User: The target is a mucin-binding protein from Lactobacillus.

Target sequence: MEEISRDKVVTQVIHYVYEDGSTAKPDHVSVNLVFHQNGVKNMATGEEIWDGEWTKTQTFVTVVSPVIEGYTADRLEVGPYDITVTNDNYEDNLNKEDTV

Starting minibinder: DREQEFIQELQRLQNRLQAGDDASEIAREFRELVQEVLEEELDEEFERQFRVNAEALREALEEARQ

Structure prediction before any mutation:
Amino acid sequence: MEEISRDKVVTQVIHYVYEDGSTAKPDHVSVNLVFHQNGVKNMATGEEIWDGEWTKTQTFVTVVSPVIEGYTADRLEVGPYDITVTNDNYEDNLNKEDTV
Amino acid sequence: DREQEFIQELQRLQNRLQAGDDASEIAREFRELVQEVLEEELDEEFERQFRVNAEALREALEEARQ
Repeated sequence: MEEISRDKVVTQVIHYVYEDGSTAKPDHVSVNLVFHQNGVKNMATGEEIWDGEWTKTQTFVTVVSPVIEGYTADRLEVGPYDITVTNDNYEDNLNKEDTV
Repeated sequence: DREQEFIQELQRLQNRLQAGDDASEIAREFRELVQEVLEEELDEEFERQFRVNAEALREALEEARQ
């Protein structure tokens, strides 16, 4: 048995647009979240066993919408989002993308 | 959870910088946060994660202060 590991990186992007779809403010690109899991591999069979615990749930904290002249945000804030990674959702797209 | 709190503090500093708050004050708070992380002797994997994210914020702060 050999020790193995894997990571999941989850990102958040917020777009700020006027009603006509043009950019009101450059995107907010949040500090990303990184999750880690340990496992073992049977080198004789190639079987991988991902029985290590994933990094615990992490949160994208609330991002308050900016005040911009001529712009009225659809939402006063985005988030918070609690992100949990499991063996079941590891291959899923967990990233957050919002347009305000 | 101590590690999650550190990541959330980075996020809050980033949010304040993007909101136009004082970059010099944010830079001071950023340095204090980094020092606190180093003093905690946290998990090696977390320290690598934190360093990558902190580097990105450090670069943004350097640009904002010019």

Advisor: Every structure and outcome here comes from computational prediction, and none is measured.

User: In the first round, does the binder's Gln14Ile variant outperform the starting design at binding?

Advisor: Yes, it is predicted to outperform it by a wide margin. Gln14, in helix 1, hydrogen-bonds to the backbone of target Val29 and Val31 and rests against Ser30. Isoleucine instead packs against those valines, and its branched, nonpolar side chain plausibly suits them better.

The pose also shifts. Binder Gln11 takes over the backbone bonds to Val29 and Val31 and meets Ser30, giving up its bonds to the backbone of target Thr59 and Val61, while binder Gln8 leaves Val61. This variant becomes the incumbent, the design that the next substitution is made on and compared with.

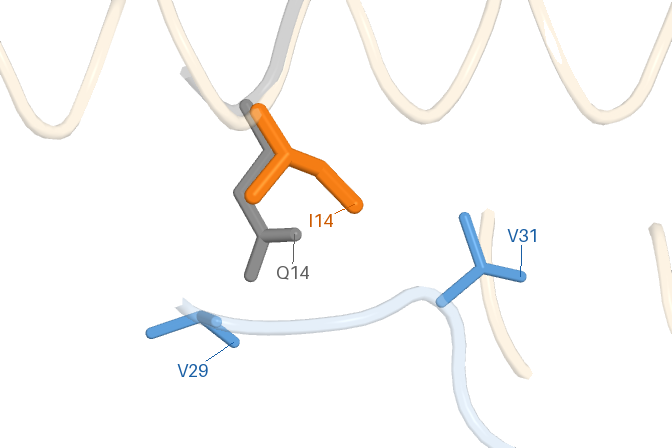
Gln14Ile beside target Val29 and Val31, with the old binder laid onto the new pose, the old side chain gray, the new one orange and target residues blue. In every panel, a dashed line is a polar contact in that particular model; the description keeps to bonds found in a majority of the models.

User: Is binding lower or higher after Gln49Phe?

Advisor: Much lower, in the prediction. In the incumbent, Gln49 of helix 3 hydrogen-bonds to the backbone of target Asn32 and lies against Val34. With phenylalanine, no reliable pose emerges. The ring cannot make that bond, which may be the main loss, so Gln49 stays.

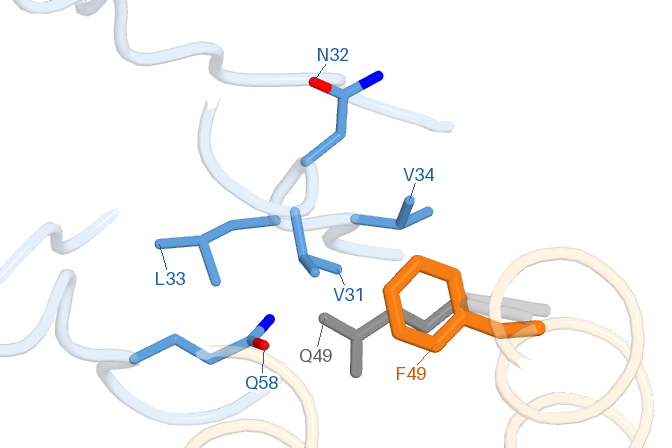
Gln49Phe with target Asn32, Leu33 and Val34.

User: Briefly: Arg48Met and binding?

Advisor: It sharply impairs predicted binding. Arg48, in helix 3, both hydrogen-bonds to target His36 and packs against it. Methionine is long and flexible too, but lacks arginine's charged, hydrogen-bonding tip, and the binder's placement becomes uncertain. Reach alone seems insufficient here.

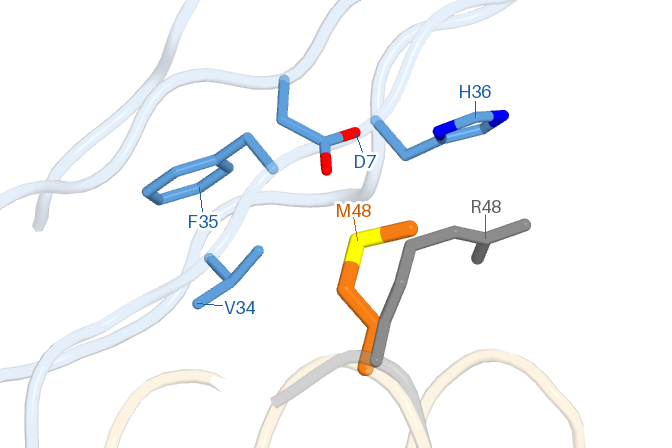
Arg48Met laid onto the earlier design's pose, near target Asp7, Val34 and His36.

User: Suppose I introduce Gln49Leu. What happens to binding?

Advisor: Predicted binding decreases steeply, and the complex has no dependable arrangement. Leucine is closer to glutamine in size than phenylalanine is, and could in principle sit against target Val34. That both fare badly points less to bulk than to the missing amide, which bonds to the backbone of Asn32.

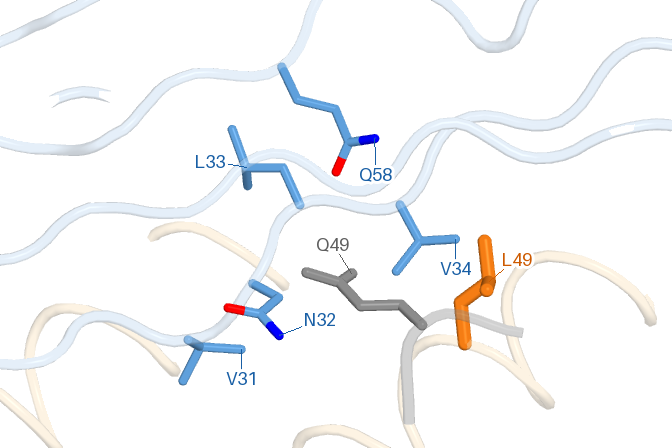
Gln49Leu with target Asn32, Leu33 and Val34.

User: How would binding shift if the binder took on Ala56Arg?

Advisor: It would be expected to weaken greatly. Ala56, in helix 3, has no lasting contact with the target. Arginine hydrogen-bonds to the backbone of target Val29 and Ser30, but with the binder docked differently. The long side chain may not fit the incumbent's arrangement, and its new bonds apparently do not repay the move.

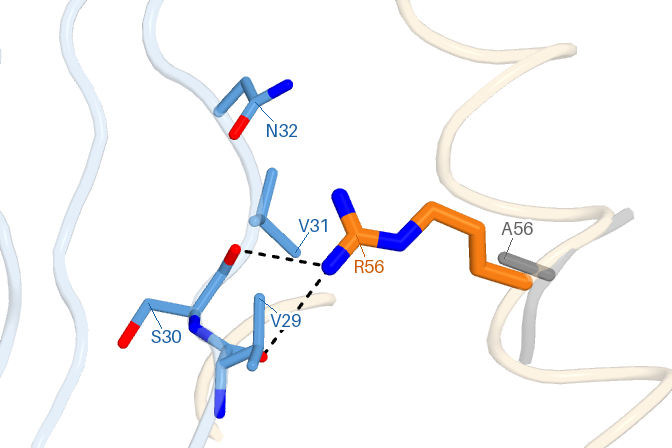
Ala56Arg beside target Val29 and Ser30, with the old binder laid onto the new pose.

User: Does the Ile7Glu variant outperform the incumbent?

Advisor: No, it is predicted to underperform badly. Binder Ile7, in helix 1, leans on target Val31, whereas the glutamate variant cannot be placed with confidence. A carboxylate is costly to strip of water, and a valine side chain offers it no polar partner, which probably accounts for the drop.

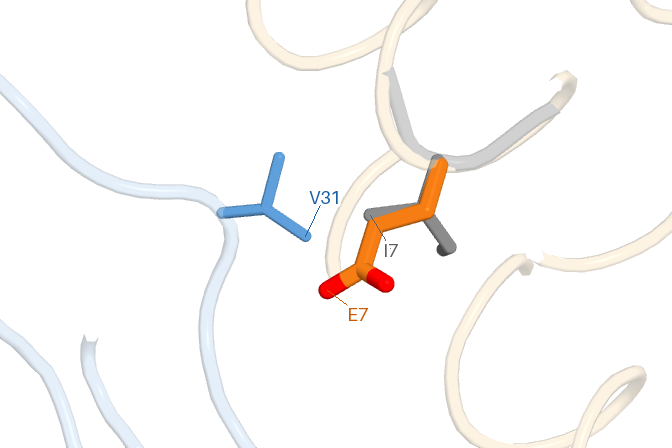
Ile7Glu laid onto the earlier design's pose, next to target Val31.

User: Is binding lower or higher after Glu45Leu?

Advisor: Far lower, as modelled. Glu45, in helix 3, sits against target Thr55 and hydrogen-bonds to it. Leucine cannot accept a bond from threonine, and no convincing pose remains. This part of the target's loop seems to call for a polar partner.

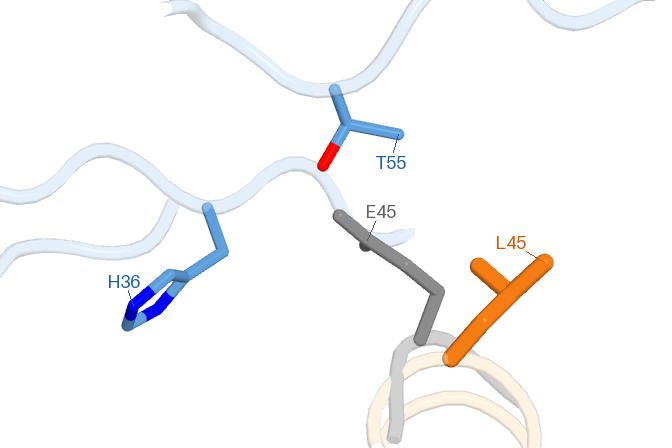
Glu45Leu laid onto the earlier design's pose, near target His36 and Thr55.

User: Briefly: Asn53Leu and binding?

Advisor: It severely impairs computed binding. Asn53, in helix 3, nestles against target Val31 and Asn32 and hydrogen-bonds to both the backbone and the side chain of Asn32. Leucine has a similar shape but no amide, and the docking becomes unreliable. The hydrogen bonds probably matter beyond simply filling the space.

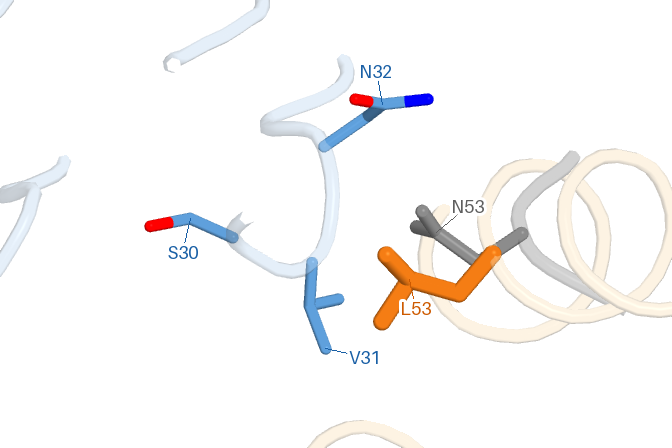
Asn53Leu laid onto the earlier design's pose, beside target Ser30, Val31 and Asn32.

User: Say I introduce Val52Ala. What happens to binding?

Advisor: Binding is predicted to fall a long way. Binder Val52, in helix 3, packs against Val9 and Val34 on the target's strands. With alanine, the prediction settles on no clear pose. Trimming valine's methyl groups likely leaves a gap in this hydrophobic contact.

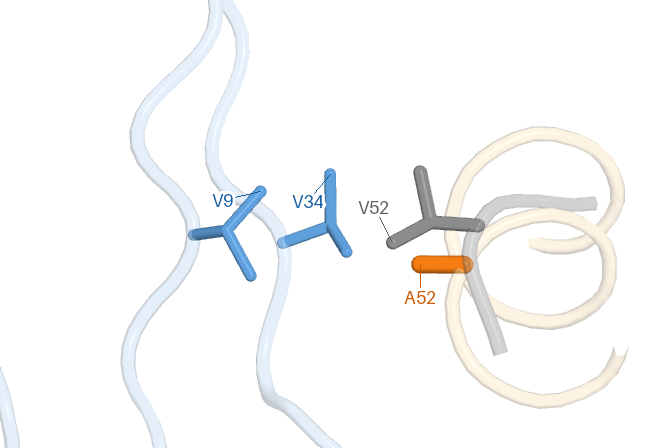
Val52Ala laid onto the earlier design's pose, facing target Val9 and Val34.

User: How would binding shift with Arg48Val?

Advisor: It would likely weaken a great deal, with no trustworthy pose predicted. Valine is short, cannot replace arginine's hydrogen bond to target His36, and may not even reach the ring. As with methionine, losing the polar tip is a plausible cause.

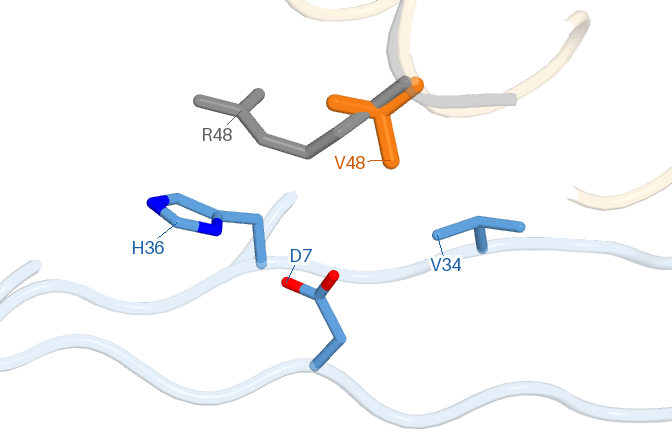
Arg48Val laid onto the earlier design's pose, near target Asp7, Val34 and His36.

User: Does the Arg48Glu variant outperform the incumbent?

Advisor: No, it falls far short in the prediction, and its position on the target is unresolved. Glutamate is polar, but it is shorter than arginine, reverses the charge and normally only accepts hydrogen bonds. Polarity alone does not appear to preserve the contact with target His36, and the target's nearby Asp7 may also repel an acid.

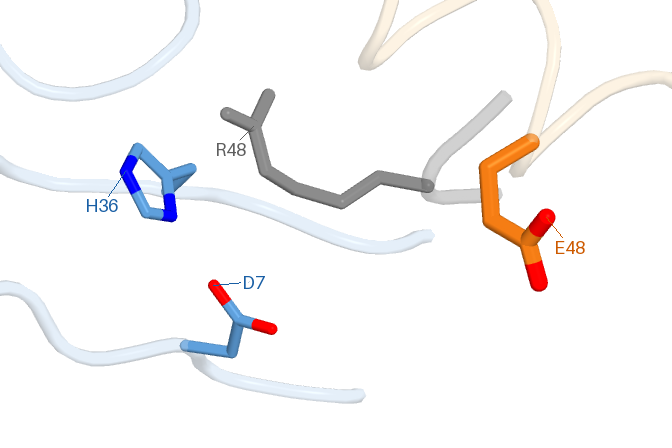
Arg48Glu with target Asp7 and His36.

User: Is binding lower or higher after Ala19Ile?

Advisor: Predicted binding is much lower. Ala19, in helix 1, only grazes target Pro26. Isoleucine packs against target Val64 and Pro66 as the pose shifts. Binder Gln4 now meets target Gln58, binder Gln8 meets Val61, and binder Gln11 bonds to the Val61 backbone.

In exchange, Gln11 loses its contact with target Ser30 and its backbone bonds to Val29 and Val31. The new hydrophobic contact seems to draw helix 1 away from a more valuable position.

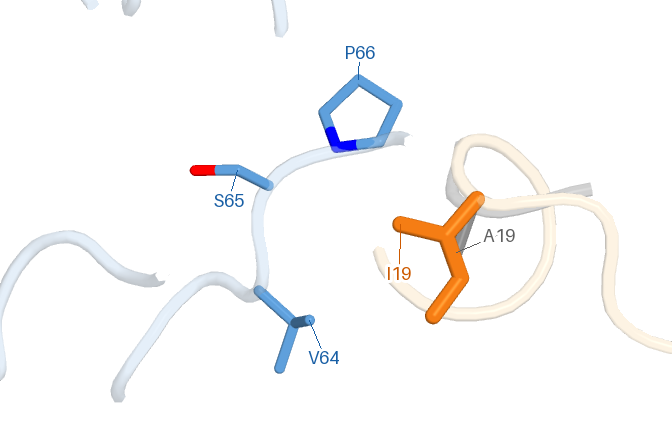
Ala19Ile beside target Val64 and Pro66, with the old binder laid onto the new pose.

User: Briefly: Gln11Phe and binding?

Advisor: It heavily impairs modelled binding. Binder Gln11 lies against target Ser30 and Val31 while its amide bonds to the backbone of Val29 and Val31. Phenylalanine yields no credible pose. Exposed backbone needs hydrogen-bond partners, and an aromatic ring would presumably cover it without satisfying it.

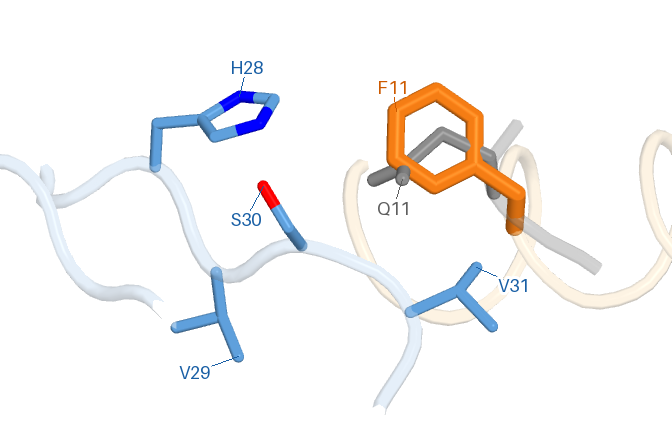
Gln11Phe with target Val29, Ser30 and Val31.

User: Suppose I introduce Leu10Asp. What happens to binding?

Advisor: Expected binding decreases sharply. Leu10, in helix 1, presses against target Val31, and with aspartate the binder finds no well-defined placement. As at binder position 7, a charge probably suits this nonpolar contact poorly. Aspartate is also a weak helix former, which could add to the loss.

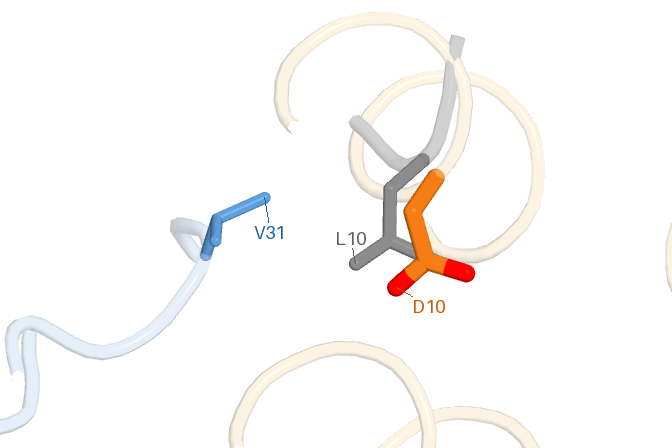
Leu10Asp laid onto the earlier design's pose, next to target Val31.

User: How would binding shift if the binder took on Gln11Arg?

Advisor: It is predicted to weaken substantially. The binder adopts a different pose, in which arginine bonds to the backbone of target Val31 and Thr59 and packs against Val31 and Val61. Glutamine's bond to Val29 and its contact with Ser30 are gone. An amide can both donate and accept hydrogen bonds, which neither arginine nor phenylalanine can match, and that may be why glutamine fits this loop.

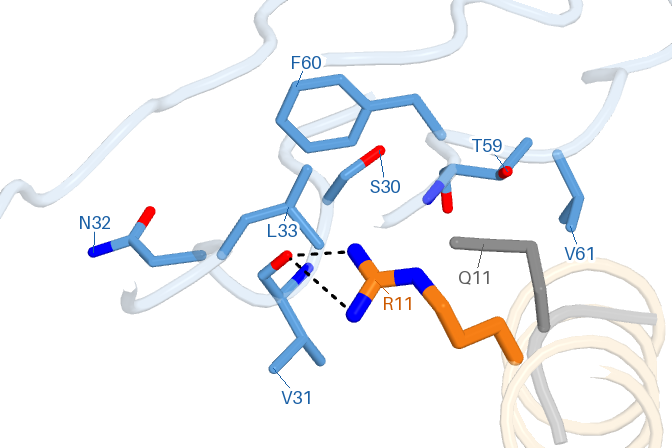
Gln11Arg among target Val31, Thr59 and Val61, with the old binder laid onto the new pose.

User: Does the Arg48Ile variant outperform the incumbent?

Advisor: No, it is computed to do far worse, and the pose is again in doubt. Isoleucine offers more nonpolar surface than valine, but still no hydrogen bond for target His36. Taken with methionine, valine and glutamate, it suggests that this position needs arginine's combination of length, positive charge and hydrogen-bond donors.

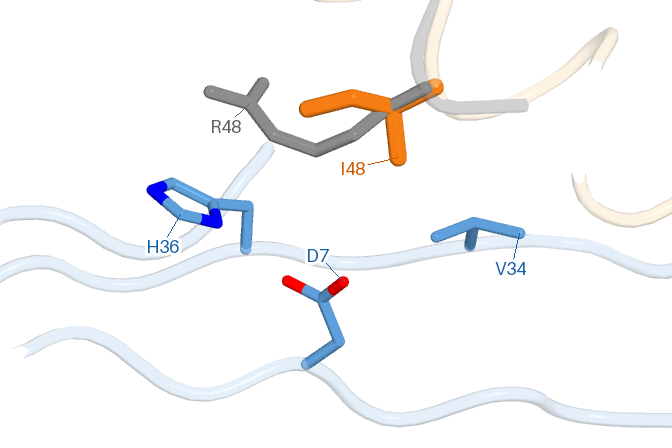
Arg48Ile laid onto the earlier design's pose, near target Asp7, Val34 and His36.

User: Is binding lower or higher after Gln8Glu?

Advisor: Higher, according to the prediction. Neither the incumbent's Gln8, in helix 1, nor the glutamate replacing it keeps a consistent contact with the target, so the contacts do not explain the gain. An indirect effect on the helix or its surface charge is possible, but speculative. This variant, carrying Gln14Ile and Gln8Glu, becomes the incumbent.

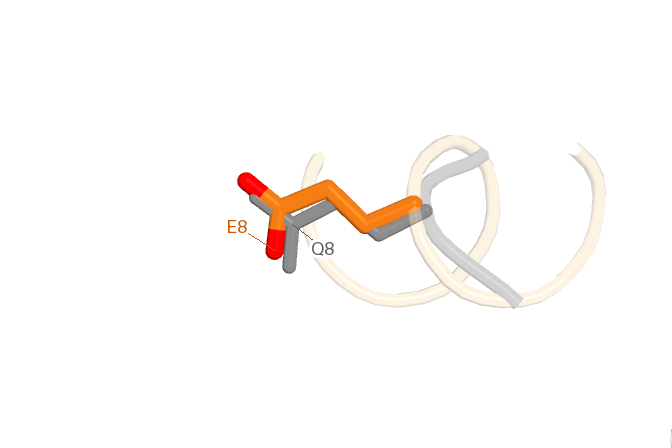
Gln8Glu, with no target residue close enough to be drawn.

User: Briefly: Asn53Ala and binding?

Advisor: It greatly impairs predicted binding, leaving the docking uncertain. Alanine removes the amide that bonds to target Asn32, along with much of the surface that meets Val31 and Asn32. Since the larger leucine also fares badly, the lost hydrogen bonding is the likeliest shared cause. Asn53 stays.

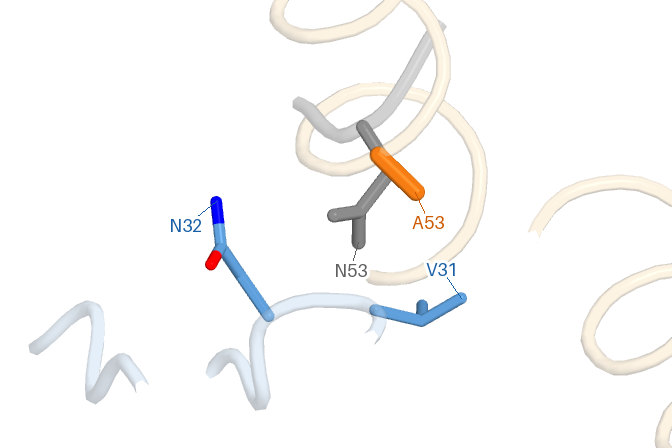
Asn53Ala laid onto the earlier design's pose, beside target Val31 and Asn32.

User: Which design is best overall?

Advisor: The one with Gln14Ile and Gln8Glu. It is predicted to bind far better than the starting design, and its interface is modelled with confidence.

Final sequence: DREQEFIEELQRLINRLQAGDDASEIAREFRELVQEVLEEELDEEFERQFRVNAEALREALEEARQ

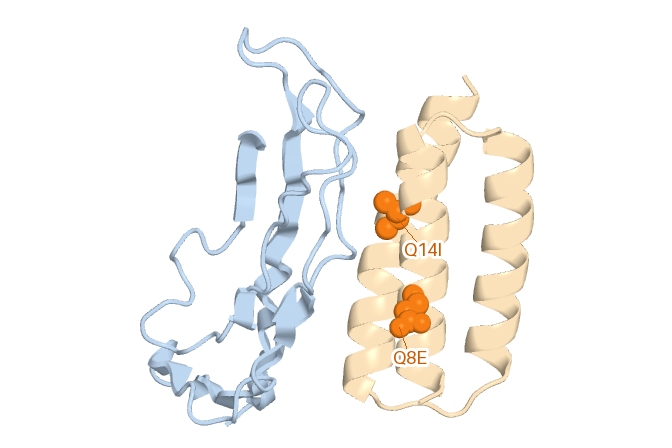
The whole final complex, with the target pale blue, the binder pale orange and the side chains that differ from the start as orange spheres.

User: What does this target want from a binder?

Advisor: The predictions favor hydrophobic packing on the target's valines, combined with specific hydrogen bonds alongside them. On binder helix 1, nonpolar Ile7, Leu10 and Ile14 gather around target Val31, with Ile14 also covering Val29. Gln11 supplies an amide for the backbone of that loop. Gln18 bonds to the backbone of target Asp27 and touches Val29, though no round tests it. Glutamate is preferred to glutamine at binder position 8, for unclear reasons.

On binder helix 3, the predictions favor Val52 against target Val9 and Val34, the amides of Gln49 and Asn53 for target Asn32, Arg48 for His36 and Glu45 for Thr55.

They disfavor acids at binder positions 7, 10 and 48, shrinking Val52, nonpolar replacements at 11, 45, 48, 49 and 53, and arginine at 11. They also disfavor enlarging Ala19 to isoleucine or Ala56 to arginine, where the added contacts come with a changed pose and weaker predicted binding.